# Minibinder design against a HigA family addiction module antidote protein from Enterobacterales

Target sequence: MSTEKSEPTTVGEMLNEEFLIPLNISPNELAALMGTSHERIRLIIENGQRLTPEEAMLFSEIFSTDVLFWTRLQKIHDAWASK

Starting binder sequence: MKKKKSSKKKKIRLIRKKLKRLVERKIKRAFKRIIKLIAEAAEAEDPEEAEIIAESIEIWEELYIFFARIYSTIKFLRKQQ

Modelled complex:
Amino acid sequence: MSTEKSEPTTVGEMLNEEFLIPLNISPNELAALMGTSHERIRLIIENGQRLTPEEAMLFSEIFSTDVLFWTRLQKIHDAWASK
Amino acid sequence: MKKKKSSKKKKIRLIRKKLKRLVERKIKRAFKRIIKLIAEAAEAEDPEEAEIIAESIEIWEELYIFFARIYSTIKFLRKQQ
Repeated sequence: MSTEKSEPTTVGEMLNEEFLIPLNISPNELAALMGTSHERIRLIIENGQRLTPEEAMLFSEIFSTDVLFWTRLQKIHDAWASK
Repeated sequence: MKKKKSSKKKKIRLIRKKLKRLVERKIKRAFKRIIKLIAEAAEAEDPEEAEIIAESIEIWEELYIFFARIYSTIKFLRKQQ
């Protein structure tokens, strides 16, 4: 719940709240699909870590979103945080 | 390698199919978020804050359009049955 100073949705929040939870996909299952570690997914979700370009493309492939969707979301939050 | 890649593709297809079942709910959630962000933008005191909110609105609009396209496709296919 990061609404103070109108904080934009993080990529981790978007991933977890709009995709993983509604689809009943665990972080472990997502990690397997991406070929990465369970801990990496937790860092993205819980610690708000930024995606690599490869990870953003994988999210787009897995969820069938636009290829730049995740990258733009990240850039918006980056701009907010740099203030 | 071939077996692992085939299993991954099958899993992704199931995820996408499940997304299609949830599409109507997702459209409603995205719309509610957009309305809330518009209200926040109207109350923003800092132009840079207002711009960030406007960009956030664009993201949720893209998500709304994404699900709306899926919904329209589903309704079209159901009419053909």

All structures and binding outcomes here were computed, and none was measured in an experiment.

## Trial 1: K18L and I53L

With K18L and I53L, predicted affinity fell. The binder's Lys18 had rested against target Leu23 and hydrogen-bonded to its backbone, while binder Ile53 had no consistent contact. The variant could not be placed confidently on the target. A leucine side chain cannot donate a hydrogen bond, which may have mattered, although the two swaps were not separated.

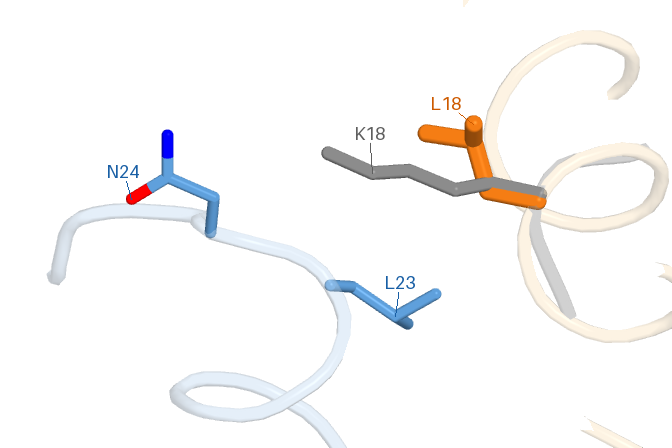
K18L is shown near target Leu23 and Asn24, with the old side chain in gray, the new one in orange and the target's residues in blue. These views use one predicted model apiece and draw its polar contacts as dashes; a bond that most other predictions lack is treated as absent in the text.

## Trial 2: I12V, E48N and E62K

The swaps I12V, E48N and E62K were predicted to weaken binding, and the model found no reliable complex. Binder Ile12 had packed against target Ile62, and binder Glu48 against target Lys83. The binder's Glu62 had formed a salt bridge with target Arg72, while also lying near the like-charged Asp66. Lysine there could have turned attraction to Arg72 into repulsion, though any of the swaps might have contributed.

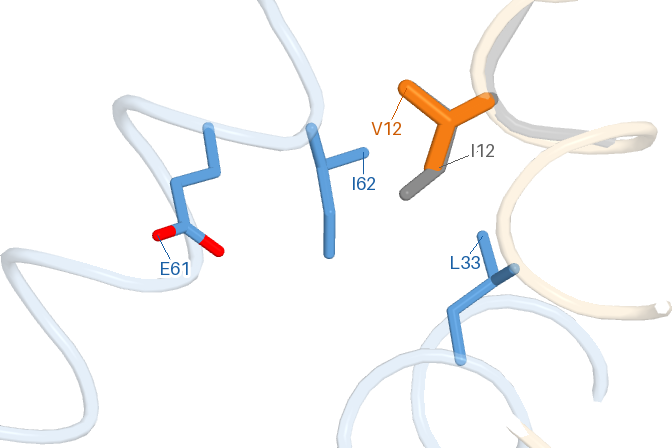
I12V is shown with target Leu33, Glu61 and Ile62.

## Trial 3: I12L and R16K

I12L with R16K made the binder less likely to bind, by the model. Binder Ile12 had touched target Ile62, and binder Arg16 had lain against target Ser64 and hydrogen-bonded to the backbone of Glu61. Both swaps were conservative, yet no dependable pose emerged. This part of the first helix may have needed isoleucine's particular branching, arginine's reach, or both.

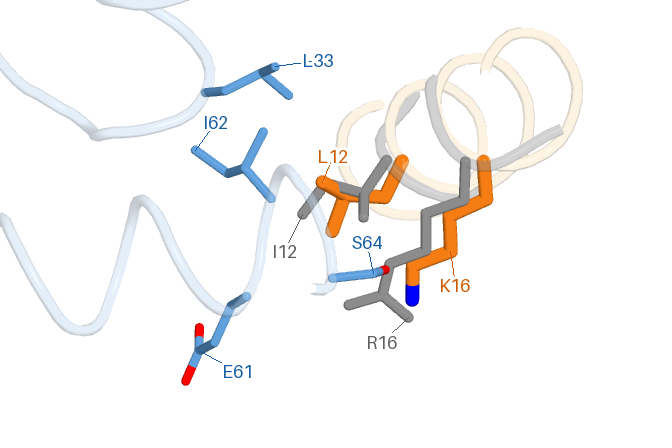
R16K and I12L are shown with target Leu33, Glu61, Ile62 and Ser64.

## Trial 4: E55F

Predicted affinity rose sharply with E55F. In the binder's second helix, Glu55 had touched only target Ile76, whereas Phe55 reached Pro8, Ile76, Ala79 and Trp80. That patch was nonpolar, so the gain plausibly came from removing a charge from it, from covering it with a ring, or from both.

Nearby, binder Glu51 gained a salt bridge with target Lys83, and binder Ile52 met target Ser6 and Glu7. Some contacts were lost, including the hydrogen bond from binder Arg33 to target Thr9. This variant became the best design so far.

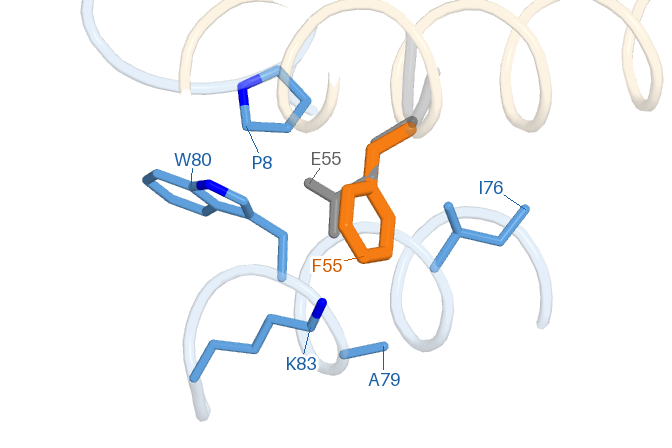
E55F is shown with target Pro8, Ile76, Ala79, Trp80 and Lys83, with the old binder laid onto the new pose.

## Trial 5: E51M and E62V

The predicted effect of E51M and E62V was positive, and both were carried forward. Binder Met51 only grazed target Lys83, with which Glu51 had formed a salt bridge. Binder Val62 gave up the salt bridge with target Arg72, but still packed against Arg72 and Leu73 and added Phe69.

The design thus improved while losing two salt bridges. Burying a charge costs favorable interactions with water, so a small nonpolar residue may have suited the spot beside target Phe69 and Leu73 better. Neither swap was tested alone.

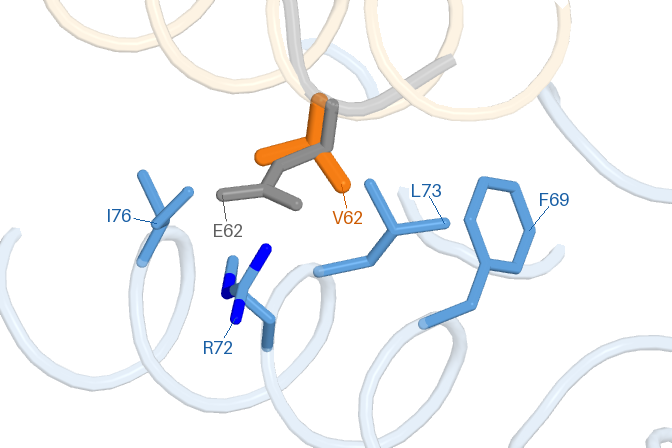
E62V is shown with target Phe69, Arg72, Leu73 and Ile76.

## Trial 6: K11I, E58Q and F67D

Together, K11I, E58Q and F67D were predicted to weaken binding greatly. Binder Lys11, Glu58 and Phe67 had packed against target Leu33, Ile76 and Phe19, respectively, and the variant had no trustworthy pose. F67D was a plausible cause, since it put a short, charged side chain where two aromatic residues had met.

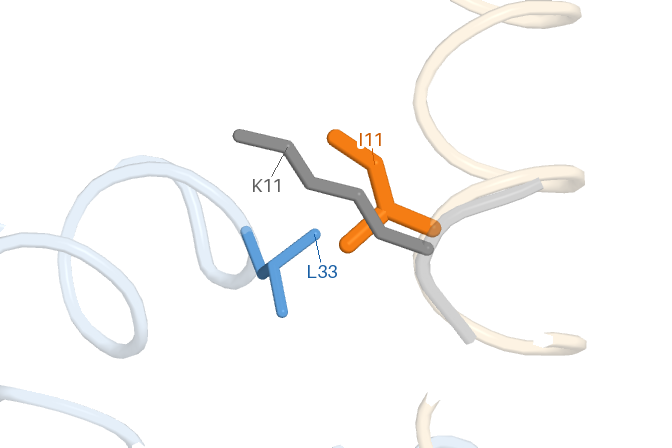
K11I is shown beside target Leu33.

## Trial 7: I59V and R78E

I59V and R78E brought a steep fall in predicted affinity. Binder Ile59 had spanned target Thr9, Leu73 and Ile76, but the shorter valine reached only Ile76. Binder position 78 made no lasting contact with either side chain.

The pose also shifted. Among the losses were the contacts of binder Ile12 with target Ile62 and binder Ile15 with target Phe63. A gap at position 59 may have unsettled the whole interface, though an indirect effect of the charge reversal could not be excluded.

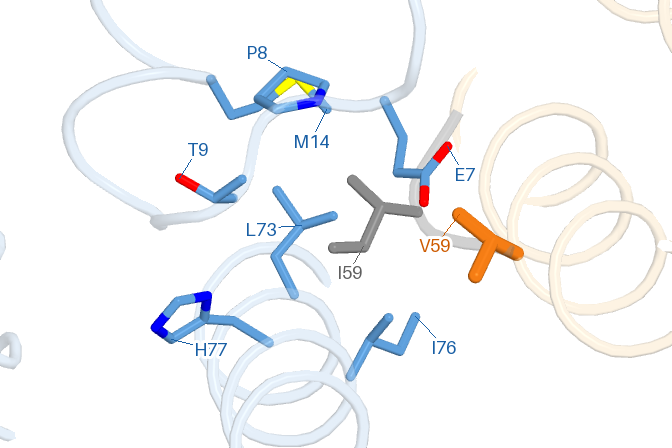
I59V is shown among target residues including Thr9, Met14, Leu73, Ile76 and His77.

## Trial 8: F66L

F66L left the binder far less likely to bind, by the model. Binder Phe66 had packed against target Thr65 and Phe69, and with leucine the complex could not be modelled confidently. In this sequence context, the smaller side chain apparently could not stand in for the aromatic ring.

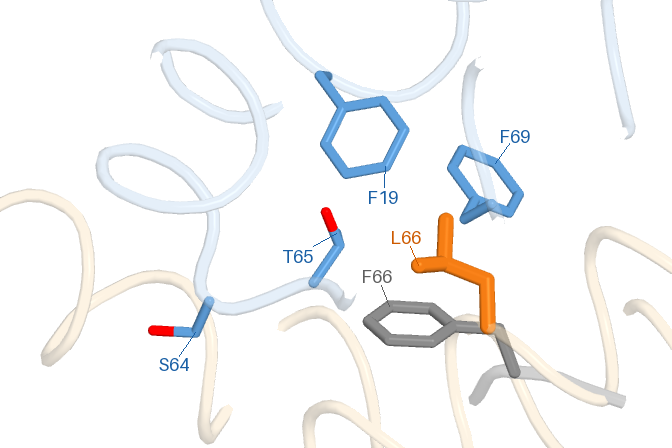
F66L is shown with target Phe19, Ser64, Thr65 and Phe69.

## Trial 9: L63A and F66L

Pairing L63A with F66L was predicted to strengthen binding, and this became the best design so far. Binder Ala63 kept the contacts of Leu63 with target Met14 and Phe69 but no longer touched Glu18. Binder Leu66 met target Thr65 and Phe69, as phenylalanine had. Two polar links appeared: a hydrogen bond from binder Ser56 to target Thr9, and a salt bridge from binder Arg69 to target Asp66.

The only difference from trial 8 was L63A, so alanine at 63 made Leu66 workable. Positions 63 and 66 lay about one helical turn apart, and shrinking both may have let the helix settle closer to the target.

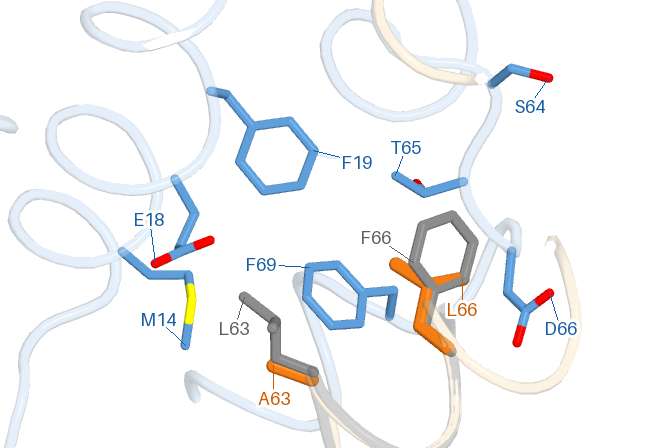
F66L and L63A are shown among target residues including Met14, Glu18, Phe19, Thr65 and Phe69.

## Trial 10: S7E, L22T and F55A

Predicted affinity hardly moved with S7E, L22T and F55A, and the swaps were not kept. Binder position 7 had no regular partner before or after. Binder Thr22 brushed target Leu23, whereas Leu22 had packed on Pro22. Binder Ala55 retained target Pro8 but lost Ile76, Ala79, Trp80 and Lys83. New contacts, including a salt bridge from binder Arg33 to target Glu13, may have offset these losses.

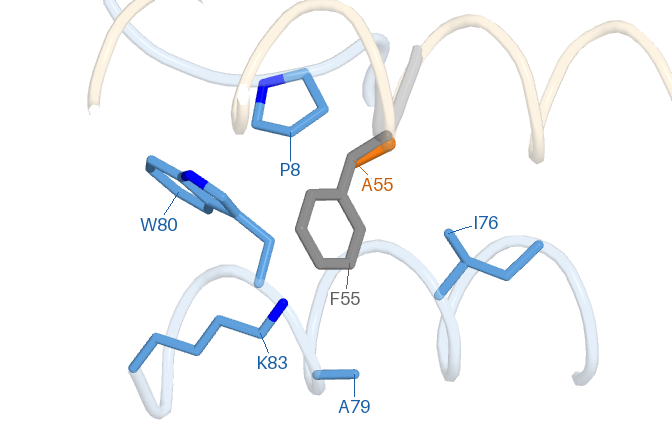
F55A is shown with target Pro8, Ile76, Ala79, Trp80 and Lys83.

## Trial 11: E40D and E58S

For E40D and E58S, the predicted effect was strongly negative. Binder Asp40 did not keep the salt bridge that Glu40 had made with target Lys5, and binder Ser58 scarcely reached target Ile76, where Glu58 had packed. Binder Ser56 also lost its hydrogen bonds to target Thr9. Both swaps shortened a side chain, which suggested that reach mattered at one or both sites.

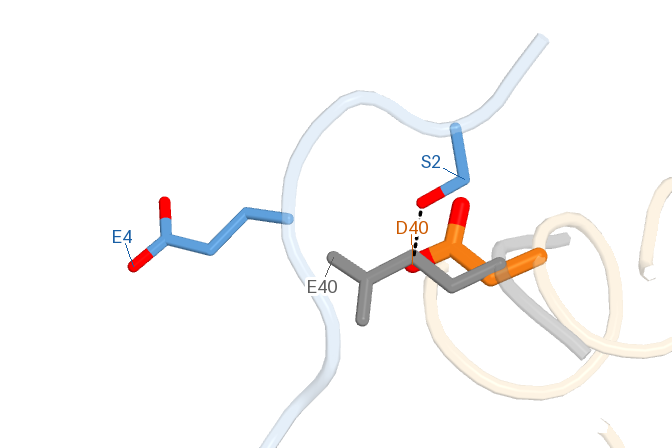
E40D is shown near target Ser2 and Glu4, with the old binder laid onto the new pose.

## Trial 12: L37Q, E49M and R69Q

Predicted affinity dropped heavily with L37Q, E49M and R69Q, and no credible pose remained. Binder Leu37 had only skimmed target Lys5, and binder Glu49 had no stable partner. The clearest change was the removal of binder Arg69, which had formed a salt bridge with target Asp66. These few contacts did not readily explain so large a fall.

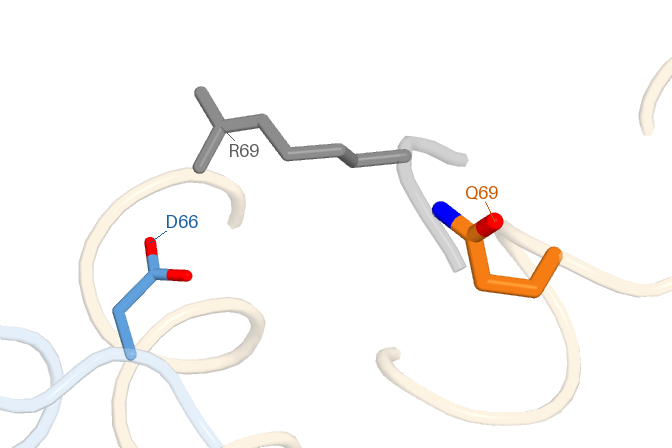
R69Q is shown near target Asp66, with the variant laid onto the earlier design's pose.

## Trial 13: R29V and L66V

R29V and L66V were predicted to weaken binding. Binder Arg29 had formed a salt bridge with target Glu18, which Val29 hardly contacted. Binder Val66 still met target Phe69 but lost Thr65. A new salt bridge from binder Arg33 to target Glu13 was not enough to compensate. Valine may have been too short at either site, and it also favors helices less than arginine or leucine does.

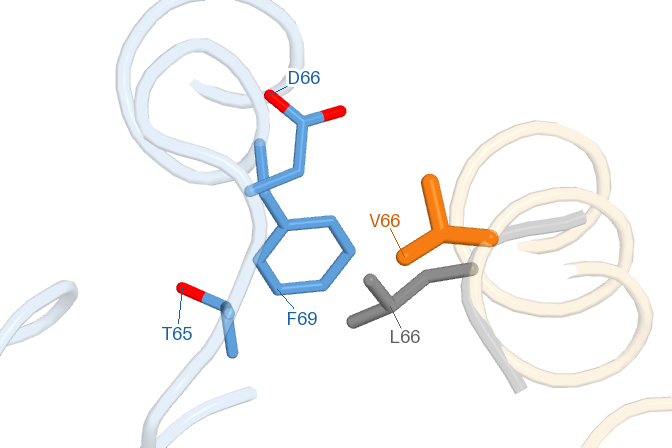
L66V is shown with target Thr65, Asp66 and Phe69.

## Trial 14: K26Q, I59M and F67K

By the model, K26Q, I59M and F67K made binding much less likely, and the binder's placement became uncertain. Binder Lys26 had made a salt bridge with target Glu18 and a hydrogen bond to its backbone. Binder Ile59 had packed on target Thr9 and Ile76, and binder Phe67 on target Phe19. As in trial 6, a charge replaced Phe67, and as in trial 7, Ile59 was changed. Either could have disrupted nonpolar packing, but neither was isolated.

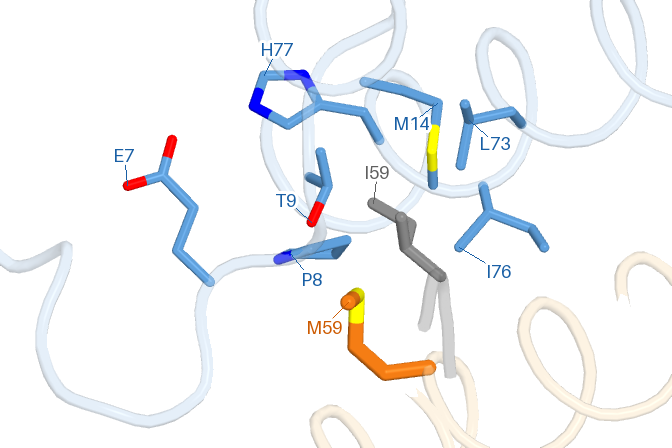
I59M is shown among target residues including Thr9, Met14, Leu73, Ile76 and His77.

## Trial 15: F55A

On its own, F55A left predicted affinity essentially unchanged, so Phe55 stayed. As in trial 10, binder Ala55 touched only target Pro8, and binder Arg33 gained a salt bridge with target Glu13. The ring's many contacts were evidently dispensable in this design. The gain in trial 4 may therefore have owed more to removing glutamate than to adding phenylalanine, although the binder had changed since then.

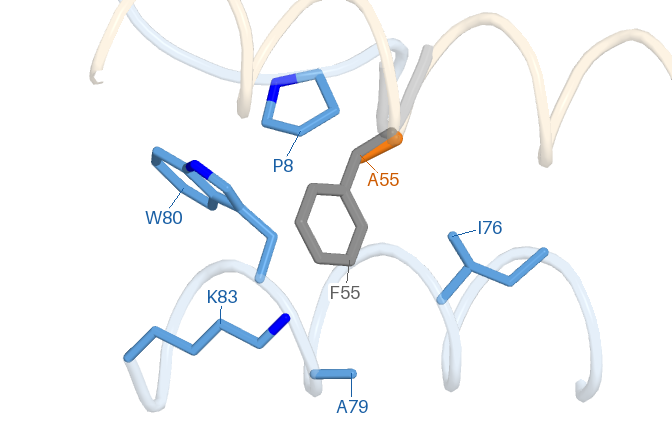
F55A is shown alongside target Pro8, Ile76, Ala79, Trp80 and Lys83.

## Trial 16: I15F and K26Y

The predicted effect of I15F and K26Y was severely negative, with no convincing complex. Binder Ile15 had nestled among target Ile25, Ile62 and Phe63, and binder Lys26 had bonded to target Glu18. Both positions received bulky rings. Crowding of the nonpolar pocket around position 15 was one possible explanation, though tyrosine might also have fitted poorly.

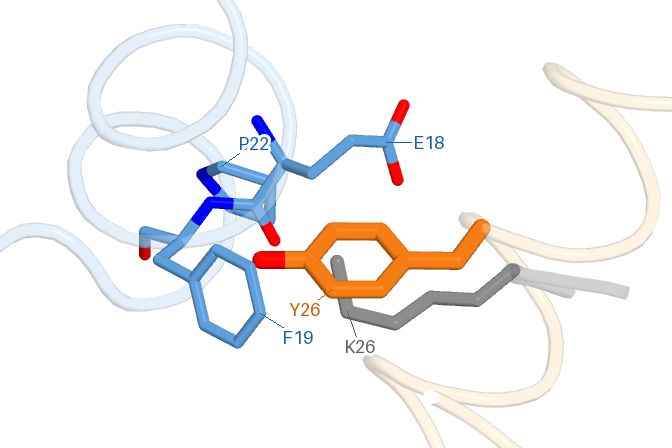
K26Y is shown with target Glu18, Phe19 and Pro22, with the variant laid onto the earlier design's pose.

## Trial 17: K18P and E40Q

Predicted affinity fell after K18P and E40Q. Binder Pro18 made only faint contact with target Leu23 and lost the hydrogen bond that Lys18 had made to its backbone. Proline also tends to distort helices, which may explain why binder Ile15 parted from target Ile62. The neutral binder Gln40 lost the salt bridge with target Lys5. Both losses echoed earlier setbacks, in trials 1 and 11.

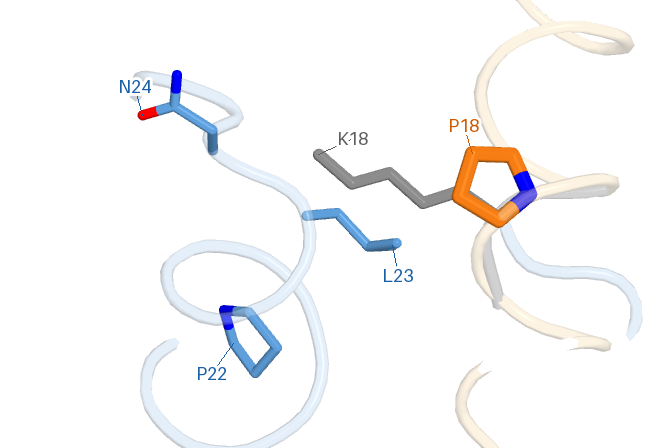
K18P is shown with target Pro22, Leu23 and Asn24.

## Trial 18: K10R, K11Q and K26L

K10R, K11Q and K26L were predicted to strengthen binding, and all three were kept. Binder position 10 stayed without a consistent contact. Binder Gln11 still packed on target Leu33 but lacked the salt bridge of Lys11 with target Glu29. Binder Leu26 gave up the polar bonds to target Glu18 and packed on Pro22, which binder Leu22 no longer touched.

Binder Arg29 gained contact with target Pro22 and a hydrogen bond to the backbone of Glu17. Binder Arg33 paired with target Glu13, while binder Arg69 lost its salt bridge with target Asp66. Leucine against proline was a plausible nonpolar match, but no single swap could be credited. The result also suggested that the lost salt bridges of binder Lys26 and Arg69 did not alone explain trials 12, 14 and 16.

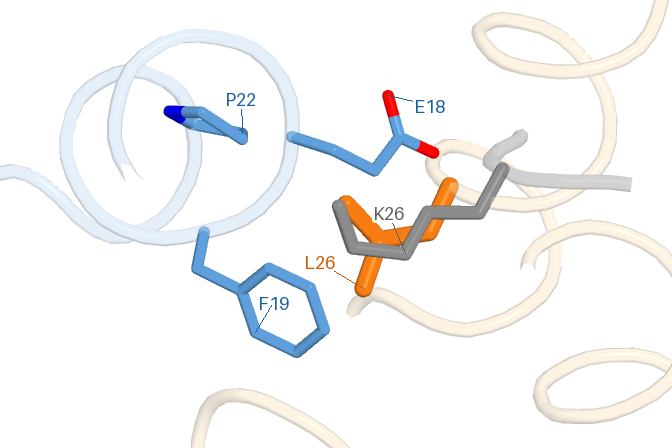
K26L is shown with target Glu18, Phe19 and Pro22.

## The final design

Best design overall: MKKKKSSKKRQIRLIRKKLKRLVERLIKRAFKRIIKLIAEAAEAEDPEEAMIIAFSIEIWEVAYILFARIYSTIKFLRKQQ

This design, from trial 18, carried K10R, K11Q, K26L, E51M, E55F, E62V, L63A and F66L. Its predicted affinity was far above that of the starting binder, and its interface was modelled with confidence.

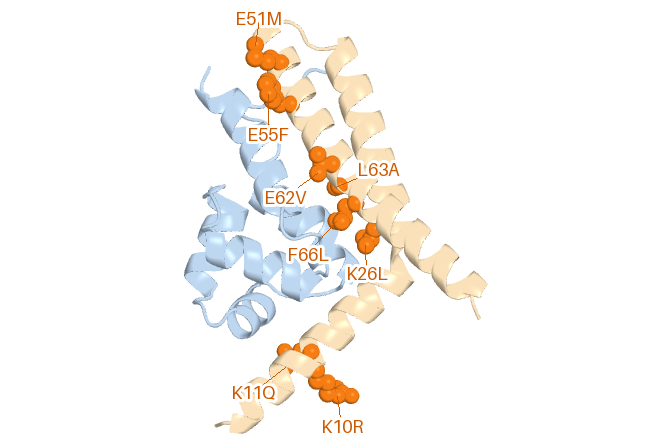
The whole final complex is shown with the target in pale blue, the binder in pale orange and the side chains that differ from the start as orange spheres.

## What the predictions favored

On the binder's second helix, the predictions favored a closely fitted, mostly nonpolar face. It placed Ile59 against target Thr9, Ile76 and His77, Val62 against Phe69, Arg72 and Leu73, and Phe67 against Phe19. Binder Trp60, never varied, lay against target Thr9, Met14 and Glu18. Position 55 did well with phenylalanine or alanine, and Leu66 succeeded only alongside the small Ala63.

On the first helix, the favored design set Ile12, Ile15 and Leu19 against the target's patch of Phe19, Leu23, Ile25, Ile62 and Phe63, with Leu26 on Pro22. Long polar side chains completed the interface. Binder Arg16 and Lys18 bonded to the target backbone, while binder Arg29, Arg33 and Glu40 paired with target Glu18, Glu13 and Lys5, respectively.

The predictions argued against glutamate at binder position 55. More tentatively, since the swaps came in groups, they disfavored a charge at 67, changes to the isoleucines at 12, 15 and 59, replacement of Lys18, and shorter side chains at 29, 40 and 58. Salt bridges were not always worth keeping, as two of the predicted improvements gave some up while adding nonpolar packing.